# Fitting a nanobody to a Sinirhodobacter nucleotidyltransferase

The surface this nanobody covers on a Sinirhodobacter nucleotidyltransferase includes a helix near the N-terminus, an arginine-rich loop, and the final helix with its tail.

Target sequence: MGDVPEKPSQALMQGRHVIRQLVAQHRASNPRVFGSVLRREDGEDSDLDILVDPMPQTTLFDLGGLQEALEEALDVRVDVRTPRDLPERVRYRVLSEAVPV

Starting nanobody: QVQLVETGGGLVQAGGSLRLSCVASGGTLRIYLMGWFRQAPGKERDFVAGIDLGNGNTYYQDSVKGRFTISRDNAKNTVYLQMNSLKPEDTAVYYCKANLIDDDDILNPIEVWGRGTLVTVSS

A model of the two together, with the target as the first chain:
């Protein structure tokens, strides 16, 4: 790979399979994206916002490890969230807009 | 293109029930999420409930949890909203929404909306 992704949207499109794999490896499921990557509204300094469904046994260590693994694999900043982590004010809008990886 | 048709709206007294239906037809893109939104006069359109068509997970606005149930009939490409214990605050035009995706370009999701169906809950 001679090219480092400059935007989260580029990193997402190049790394969809690795995102699915890492999410499963960290006891989570149903990776979706939301935020500025949609309609390619992101900039170089944007985070890649990823929403996952945790399993009942999923810990903060699993989710923190997932975020670190994604940042390493994709070479962009990643923000891993669950539905309960979203602020109530925006939670349902995000759930209704998020796109599966 | 996908078209959505809502039915089931009407006038009901507080405490009553209604069942809304939304039938999706046409189009070639995959529908991955369907749901219901509502808009009261002078307010923004607000999320009510949604269902993920891949895994069946459901999502509800806190104000309707326990009173409303979203469900689907995959054979008929239809989504339902069962509304129980209705309150005057539930009065709104209810819109069905479908989210469509081209699996080759997930960064351009498409939203399709129905025309809406009016629900009026009287005191």
């Amino acid at each position: 790979m001679g090219d480092v992704p400059e935007k989260p949207s580029q990193a997402l499109m190049q790394g969809r399979h690795v995102i699915r794999q890492l999410v499963a490896q960290h006891r989570a499921s149903n990776p979706r994206v939301f935020g500025s990557v949609l309609r390619r509204e992101d900039g170089e300094d944007s985070d890649l916002d990823i929403l996952v469904d945790p399993m009942p046994q999923t810990t903060l260590f699993d989710l923190g490890g997932l975020q670190e693994a994604l940042e390493e694999a994709l070479d962009v900043r990643v923000d891993v969230r669950t539905p309960r982590d979203l602020p109530e004010r925006v939670r349902y809008r995000v759930l209704s807009e998020a796109v599966p990886v | 293109q996908v078209q959505l048709v809502e039915t089931g709206g009407g006038l009901v007294q507080a405490g009553g029930s209604l069942r809304l239906s939304c039938v999706a037809s046409g189009g070639t893109l995959r529908i991955y999420l369907m749901g219901w939104f509502r808009q009261a006069p002078g307010k923004e359109r607000d999320f009510v409930a949604g269902i993920d068509l891949g895994n069946g997970n459901t999502y509800y606005q806190d104000s309707v949890k326990g009173r409303f149930t979203i469900s689907r009939d995959n054979a008929k490409n239809t989504v339902y909203l069962q509304m129980n214990s209705l309150k005057p605050e539930d009065t709104a035009v209810y819109y069905c929404k479908a989210n469509l995706i081209d699996d080759d370009d997930i960064l351009n999701p498409i939203e399709v909306w129905g025309r809406g169906t009016l629900v009026t809950v009287s005191s």

Numbering runs sequentially along each chain rather than by an antibody scheme. Every replacement is made in the parent, the best nanobody so far. All structures and binding changes are computational predictions, unconfirmed by measurement.

## Design 1

Asp52 in CDR2 only grazes target Asn30. What does D52S do?

Result: Predicted binding is much weaker, and no reliable pose emerges. So faint a contact does not explain the loss, though the negative charge may matter.

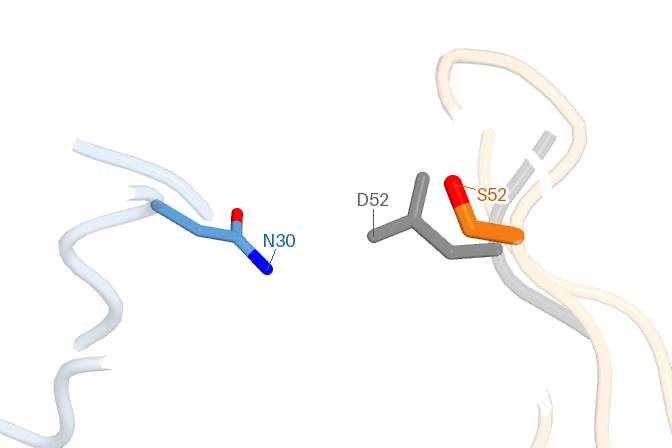
D52S overlaid on the parent's pose, with the old side chain gray, the new one orange and target Asn30 blue. Here and below, any dashes link polar atoms that lie close in one sampled model; only those that persist from model to model count as bonds in the text.

## Design 2

In CDR3, the backbones of Asp103 and Pro109 hydrogen-bond to target Arg16 and Arg39 respectively, and the proline rests on target Val99. How does D103L/P109V fare?

Result: Predicted binding weakens. Leu103 merely brushes target Arg16, while Val109 lies against target Leu38 and Arg39. Either lost hydrogen bond could contribute.

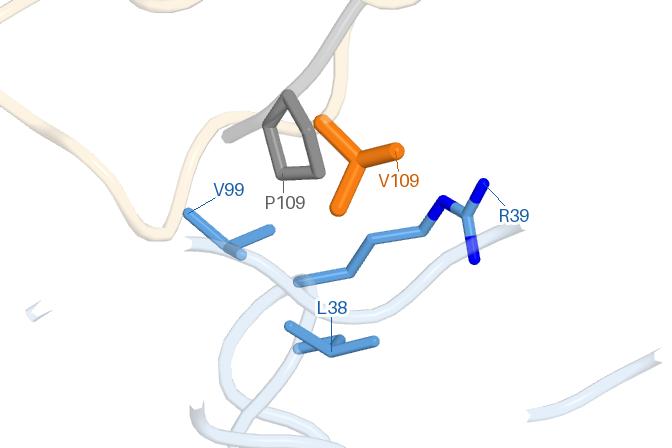
P109V with target Leu38, Arg39 and Val99.

## Design 3

Tyr32 in CDR1 covers target Val99 and Pro100, and Ile106 in CDR3 meets target Met13 and Arg16. What follows from Y32I/I106E?

Result: The design has far weaker predicted binding and cannot be placed confidently. Losing the ring or charging a nonpolar contact may be responsible.

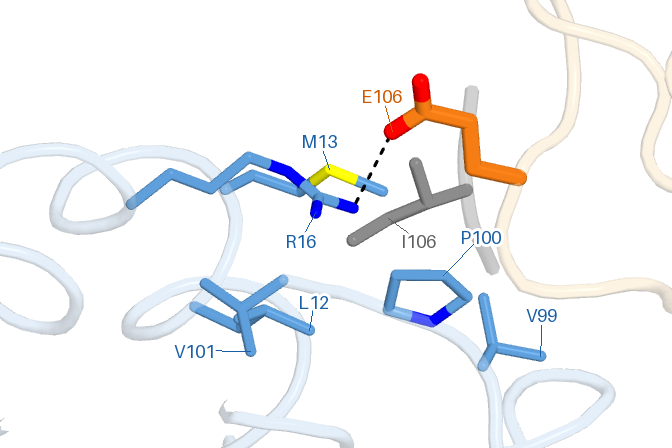
I106E with target Leu12, Met13, Arg16 and Val99.

## Design 4

What if D52I puts a hydrophobic side chain where Asp52 skims target Asn30?

Result: Predicted binding is much weaker, with no dependable pose. Polar and nonpolar neutral replacements both fare badly, suggesting that the charge is useful.

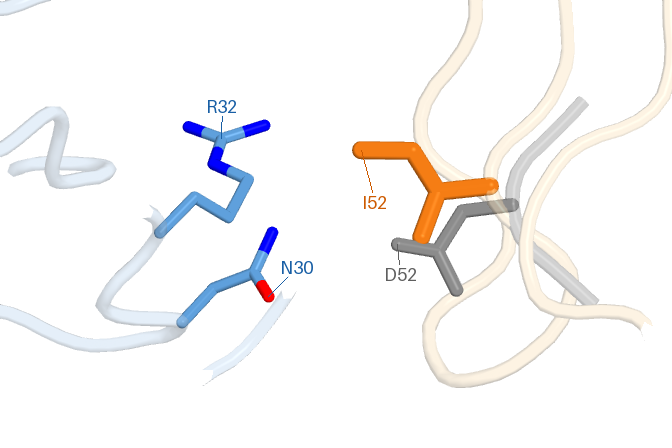
D52I with target Asn30 and Arg32.

## Design 5

Y32D exchanges the ring on target Val99 and Pro100 for a short acid. What happens?

Result: Binding is predicted to be weaker. Asp32 keeps only target Pro100, probably for lack of reach. Binder Ile106 picks up target Val99, but binder Lys97 loses its hydrogen bond to the target's Ser96 backbone.

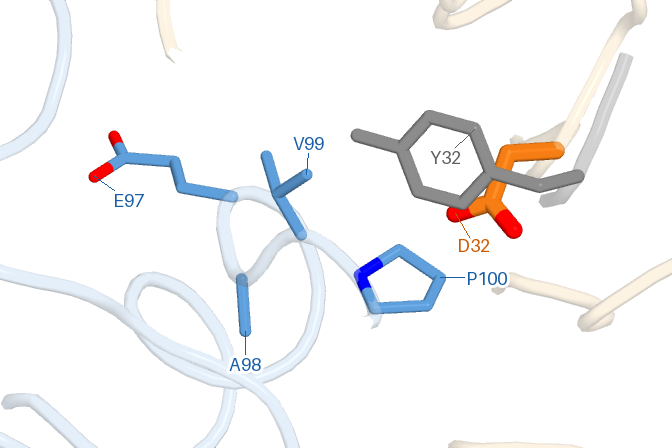
Y32D with target Glu97 through Pro100.

## Design 6

Asn57 in CDR2 hydrogen-bonds to target Asp53, while Pro109 contacts target Arg39 and Val99. How does N57W/P109E compare?

Result: Predicted binding is far weaker and the pose uncertain. Tryptophan's bulk or the loss of proline's rigidity could be the cause.

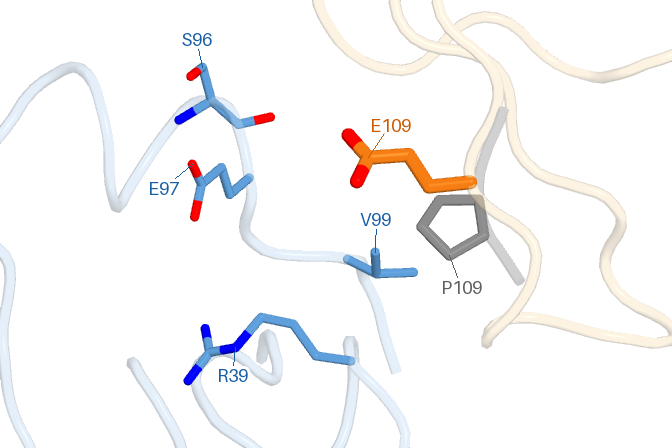
P109E with target Arg39, Ser96, Glu97 and Val99.

## Design 7

Asp103 and Ile106 both touch target Arg16, and the isoleucine also meets target Met13. What does D103R/I106V change?

Result: Predicted binding is weaker. Arg103 finds no lasting partner, Val106 retains only target Met13, and binder Lys97, Ile101 and Leu107 lose contacts. Charge repulsion or reduced packing may unsettle CDR3.

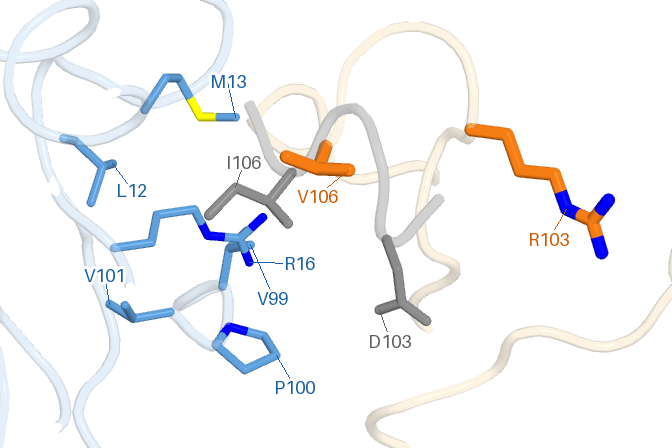
D103R/I106V with target Leu12, Met13, Arg16 and Val99.

## Design 8

Tyr32 lies on target Val99 and Pro100, and Asn57 bonds to target Asp53. What comes of Y32R/N57G?

Result: Much weaker binding is predicted, without a trustworthy pose. Both replacements remove an interacting side chain, so their effects cannot be separated.

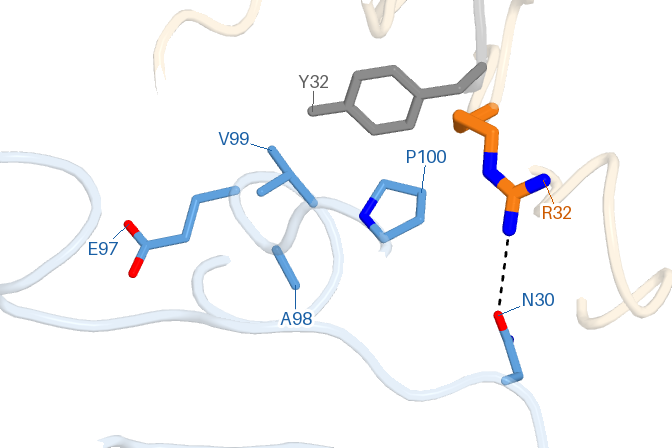
Y32R with target Asn30 and Glu97 through Pro100.

## Design 9

Y32G/N108H alters the same tyrosine along with Asn108 in CDR3, which lightly touches target Arg39 and Arg40. What is the effect?

Result: Predicted binding weakens greatly, leaving the placement unresolved. Glycine cannot supply the ring's packing, though the histidine may also contribute.

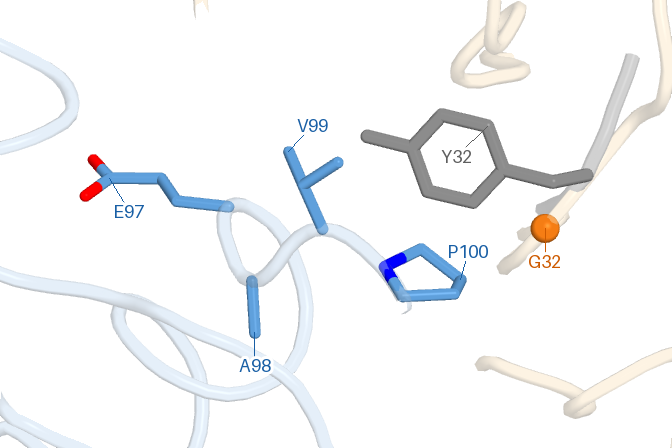
Y32G with target Glu97 through Pro100.

## Design 10

D52E lengthens the acid that grazes target Asn30. How does binding respond?

Result: Predicted binding is stronger, and this design becomes the parent. Glu52 hydrogen-bonds to target Asn30 and forms a salt bridge with target Arg32. The added reach apparently outweighs the nearby negative charge of target Asp53 and the loss of binder Pro109's backbone bond to target Arg39.

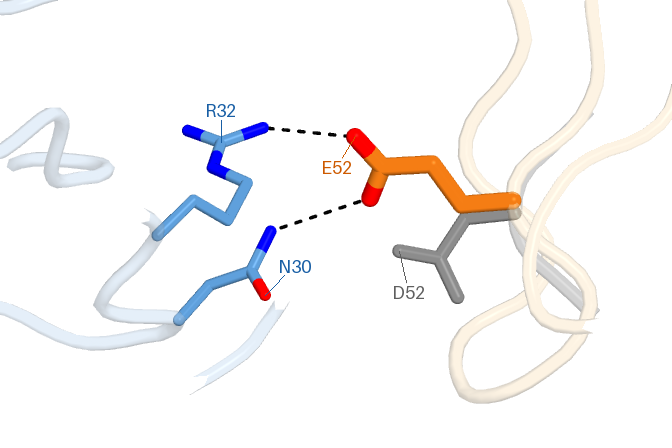
D52E with target Asn30 and Arg32.

## Design 11

With D52E carried forward, what does Y32S do to the contact with target Val99 and Pro100, and to binding?

Result: The prediction is weaker binding. Ser32 reaches only target Pro100 and, like aspartate, seems too small, even though binder Pro109 regains its bond to target Arg39.

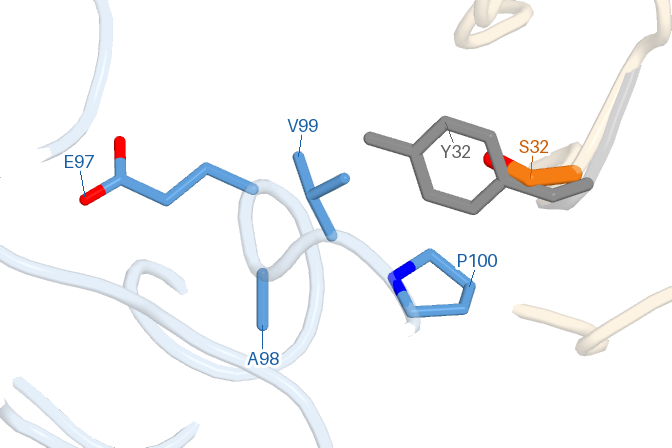
Y32S with target Glu97 through Pro100.

## Design 12

Ile101 in CDR3 sits against target Val99, and Asp103's backbone bonds to target Arg16. How does I101R/D103E fare?

Result: Predicted binding is weaker despite new contacts. Glu103 adds a salt bridge to target Arg16, and Arg101 keeps target Val99 while touching and hydrogen-bonding to target Pro100. Repulsion between Arg101 and nearby target Arg16 may outweigh these gains.

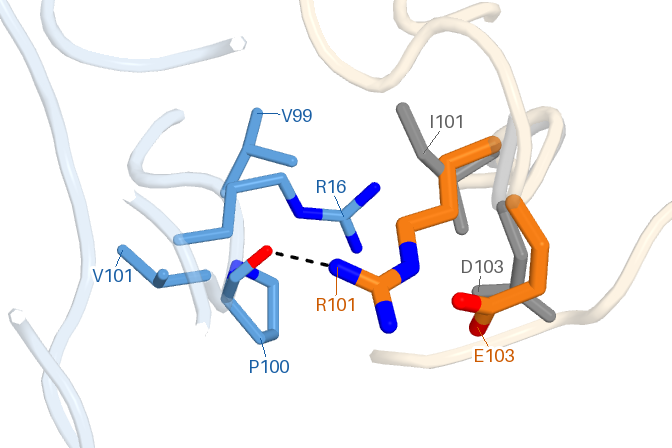
I101R/D103E with target Arg16 and Val99 through Val101.

## Design 13

Y32R/N57R replaces the tyrosine on target Val99 and Pro100 and the asparagine bonded to target Asp53. What follows?

Result: Predicted binding is far weaker. Binder Arg57 pairs with target Asp53, and binder Arg32 bonds to the target backbone at Ser96 and Ala98. However, the pose shifts and binder Lys97, Asp103 and Pro109 lose contacts, suggesting that the new bonds come at the expense of overall fit.

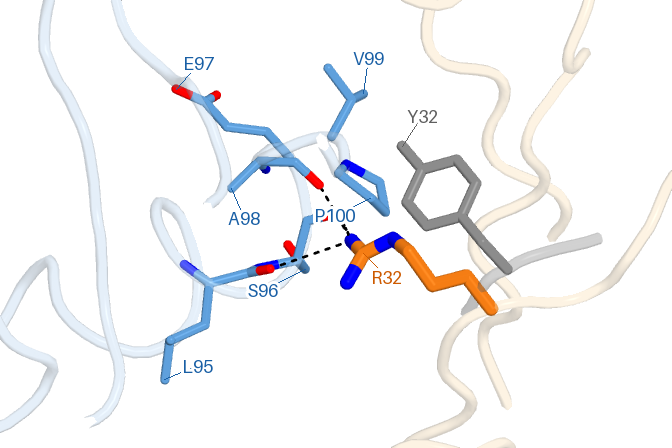
Y32R with target Leu95 through Pro100.

## Design 14

Leu107 in CDR3 nestles among target Ser9, Leu12, Met13, Val37 and Arg40, and bonds backbone to backbone with target Arg39. What does L107D do?

Result: Predicted binding becomes much weaker, and no convincing pose remains. Burying a charge in this largely nonpolar pocket is probably costly.

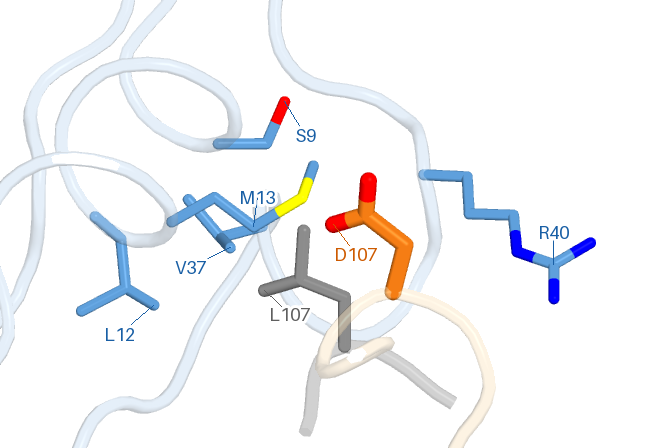
L107D with target Ser9, Leu12, Met13, Val37 and Arg40.

## Design 15

In this parent, Ile106 touches target Leu12, Met13 and Arg16, the last also bonded by Asp103's backbone. How does D103Y/I106V compare?

Result: Far weaker binding is predicted. Tyr103 makes no stable contact, Val106 keeps only target Met13, and binder Ile101 and Leu107 lose packing. The resemblance to design 7 points toward the shared valine without isolating it.

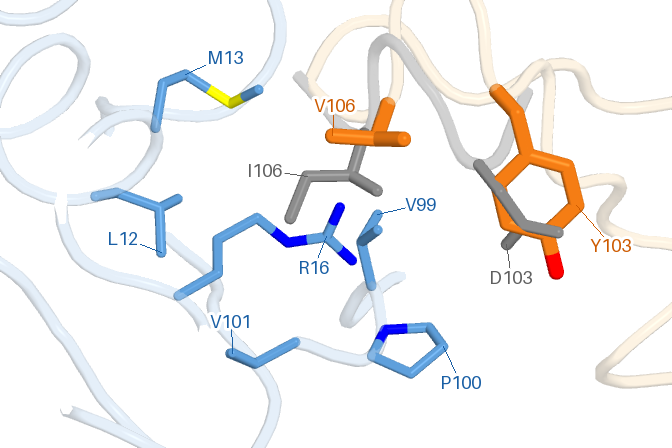
D103Y/I106V with target Leu12, Met13, Arg16 and Val99.

## Design 16

Tyr32 covers target Val99 and Pro100, while Asp104 in CDR3 brushes target Met13. What comes of Y32W/D104T?

Result: Predicted binding is essentially unchanged, so the parent stays. Trp32 keeps the tyrosine's partners and adds target Ala98, while Thr104 remains peripheral. Another aromatic ring appears able to do the same job.

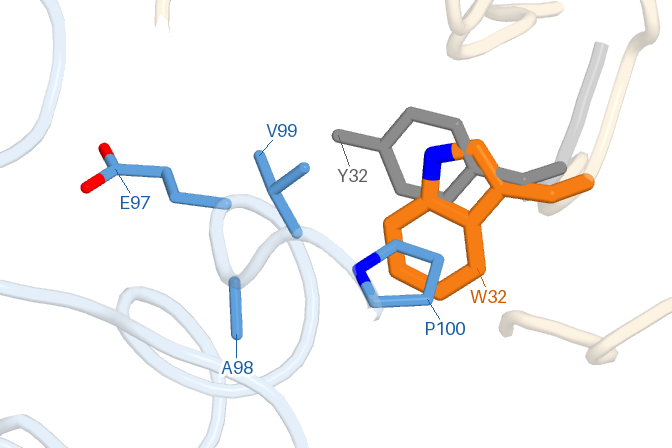
Y32W with target Glu97 through Pro100.

## Design 17

Asn99 in CDR3 hydrogen-bonds to the target's Ser96 backbone, and Ile106 lies along target Leu12, Met13 and Arg16. What does N99D/I106H change?

Result: Predicted binding is much weaker, with no settled pose. Aspartate cannot donate a hydrogen bond as asparagine can, and histidine may fit the helix poorly; either could matter.

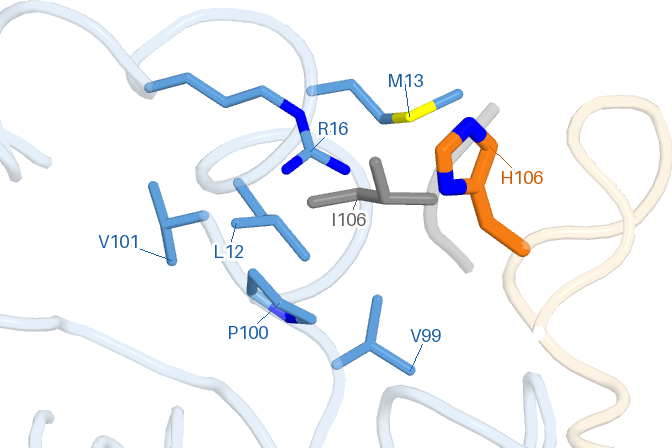
I106H with target Leu12, Met13, Arg16 and Val99.

## Design 18

Leu33 in CDR1 rests on target Ser96, and Ile101 on target Val99. How does L33N/I101V fare?

Result: Predicted binding is stronger, and both replacements are kept. Each retains its partner, and Asn33 adds a hydrogen bond to the target's Leu95 backbone. Binder Tyr32 now touches target Glu97 and Ala98, bonding to the former's backbone, while binder Lys97 and Asn99 release the target's Ser96 backbone. CDR1 may fit more closely, but neither replacement can be credited alone.

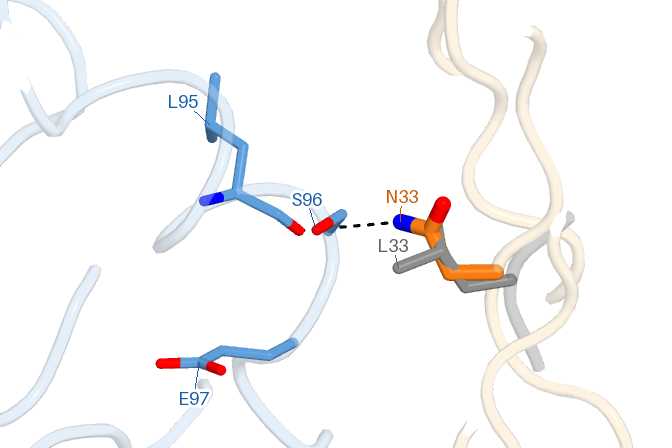
L33N with target Leu95, Ser96 and Glu97.

## What this target wants

The best design carries L33N/D52E/I101V, and its predicted binding is far stronger than the starting nanobody's.

Final sequence: QVQLVETGGGLVQAGGSLRLSCVASGGTLRIYNMGWFRQAPGKERDFVAGIELGNGNTYYQDSVKGRFTISRDNAKNTVYLQMNSLKPEDTAVYYCKANLVDDDDILNPIEVWGRGTLVTVSS

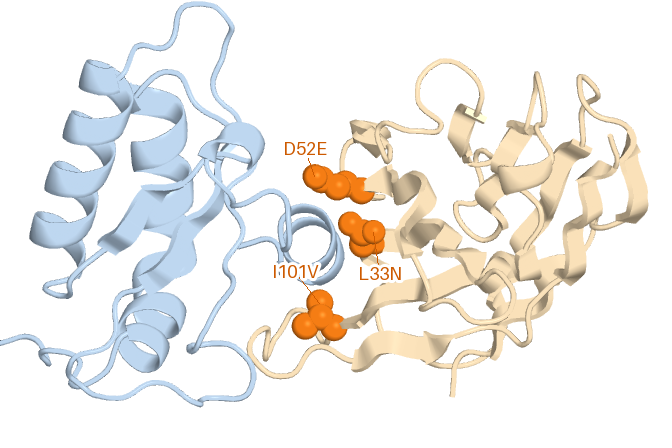
The final complex, with the target pale blue, the binder pale orange and the L33N/D52E/I101V side chains as orange spheres.

The predictions favor nonpolar anchors in CDR3: Leu107 between the target's early helix and arginine-rich loop, and probably Ile106 beside it. Along the target's final helix and tail, they favor an aromatic ring at binder position 32, with binder Asn33 and Val101 as a pair. Binder position 52 does best with an acid long enough to reach target Arg32.

They disfavor neutral residues at binder position 52, small ones at 32 and an acid at 107. Binder Asn57, Asn99, Asp103 and Pro109 seem worth keeping, though they were changed only in pairs. New salt bridges appear not to pay when the same design shifts the pose or brings a positive charge beside target Arg16.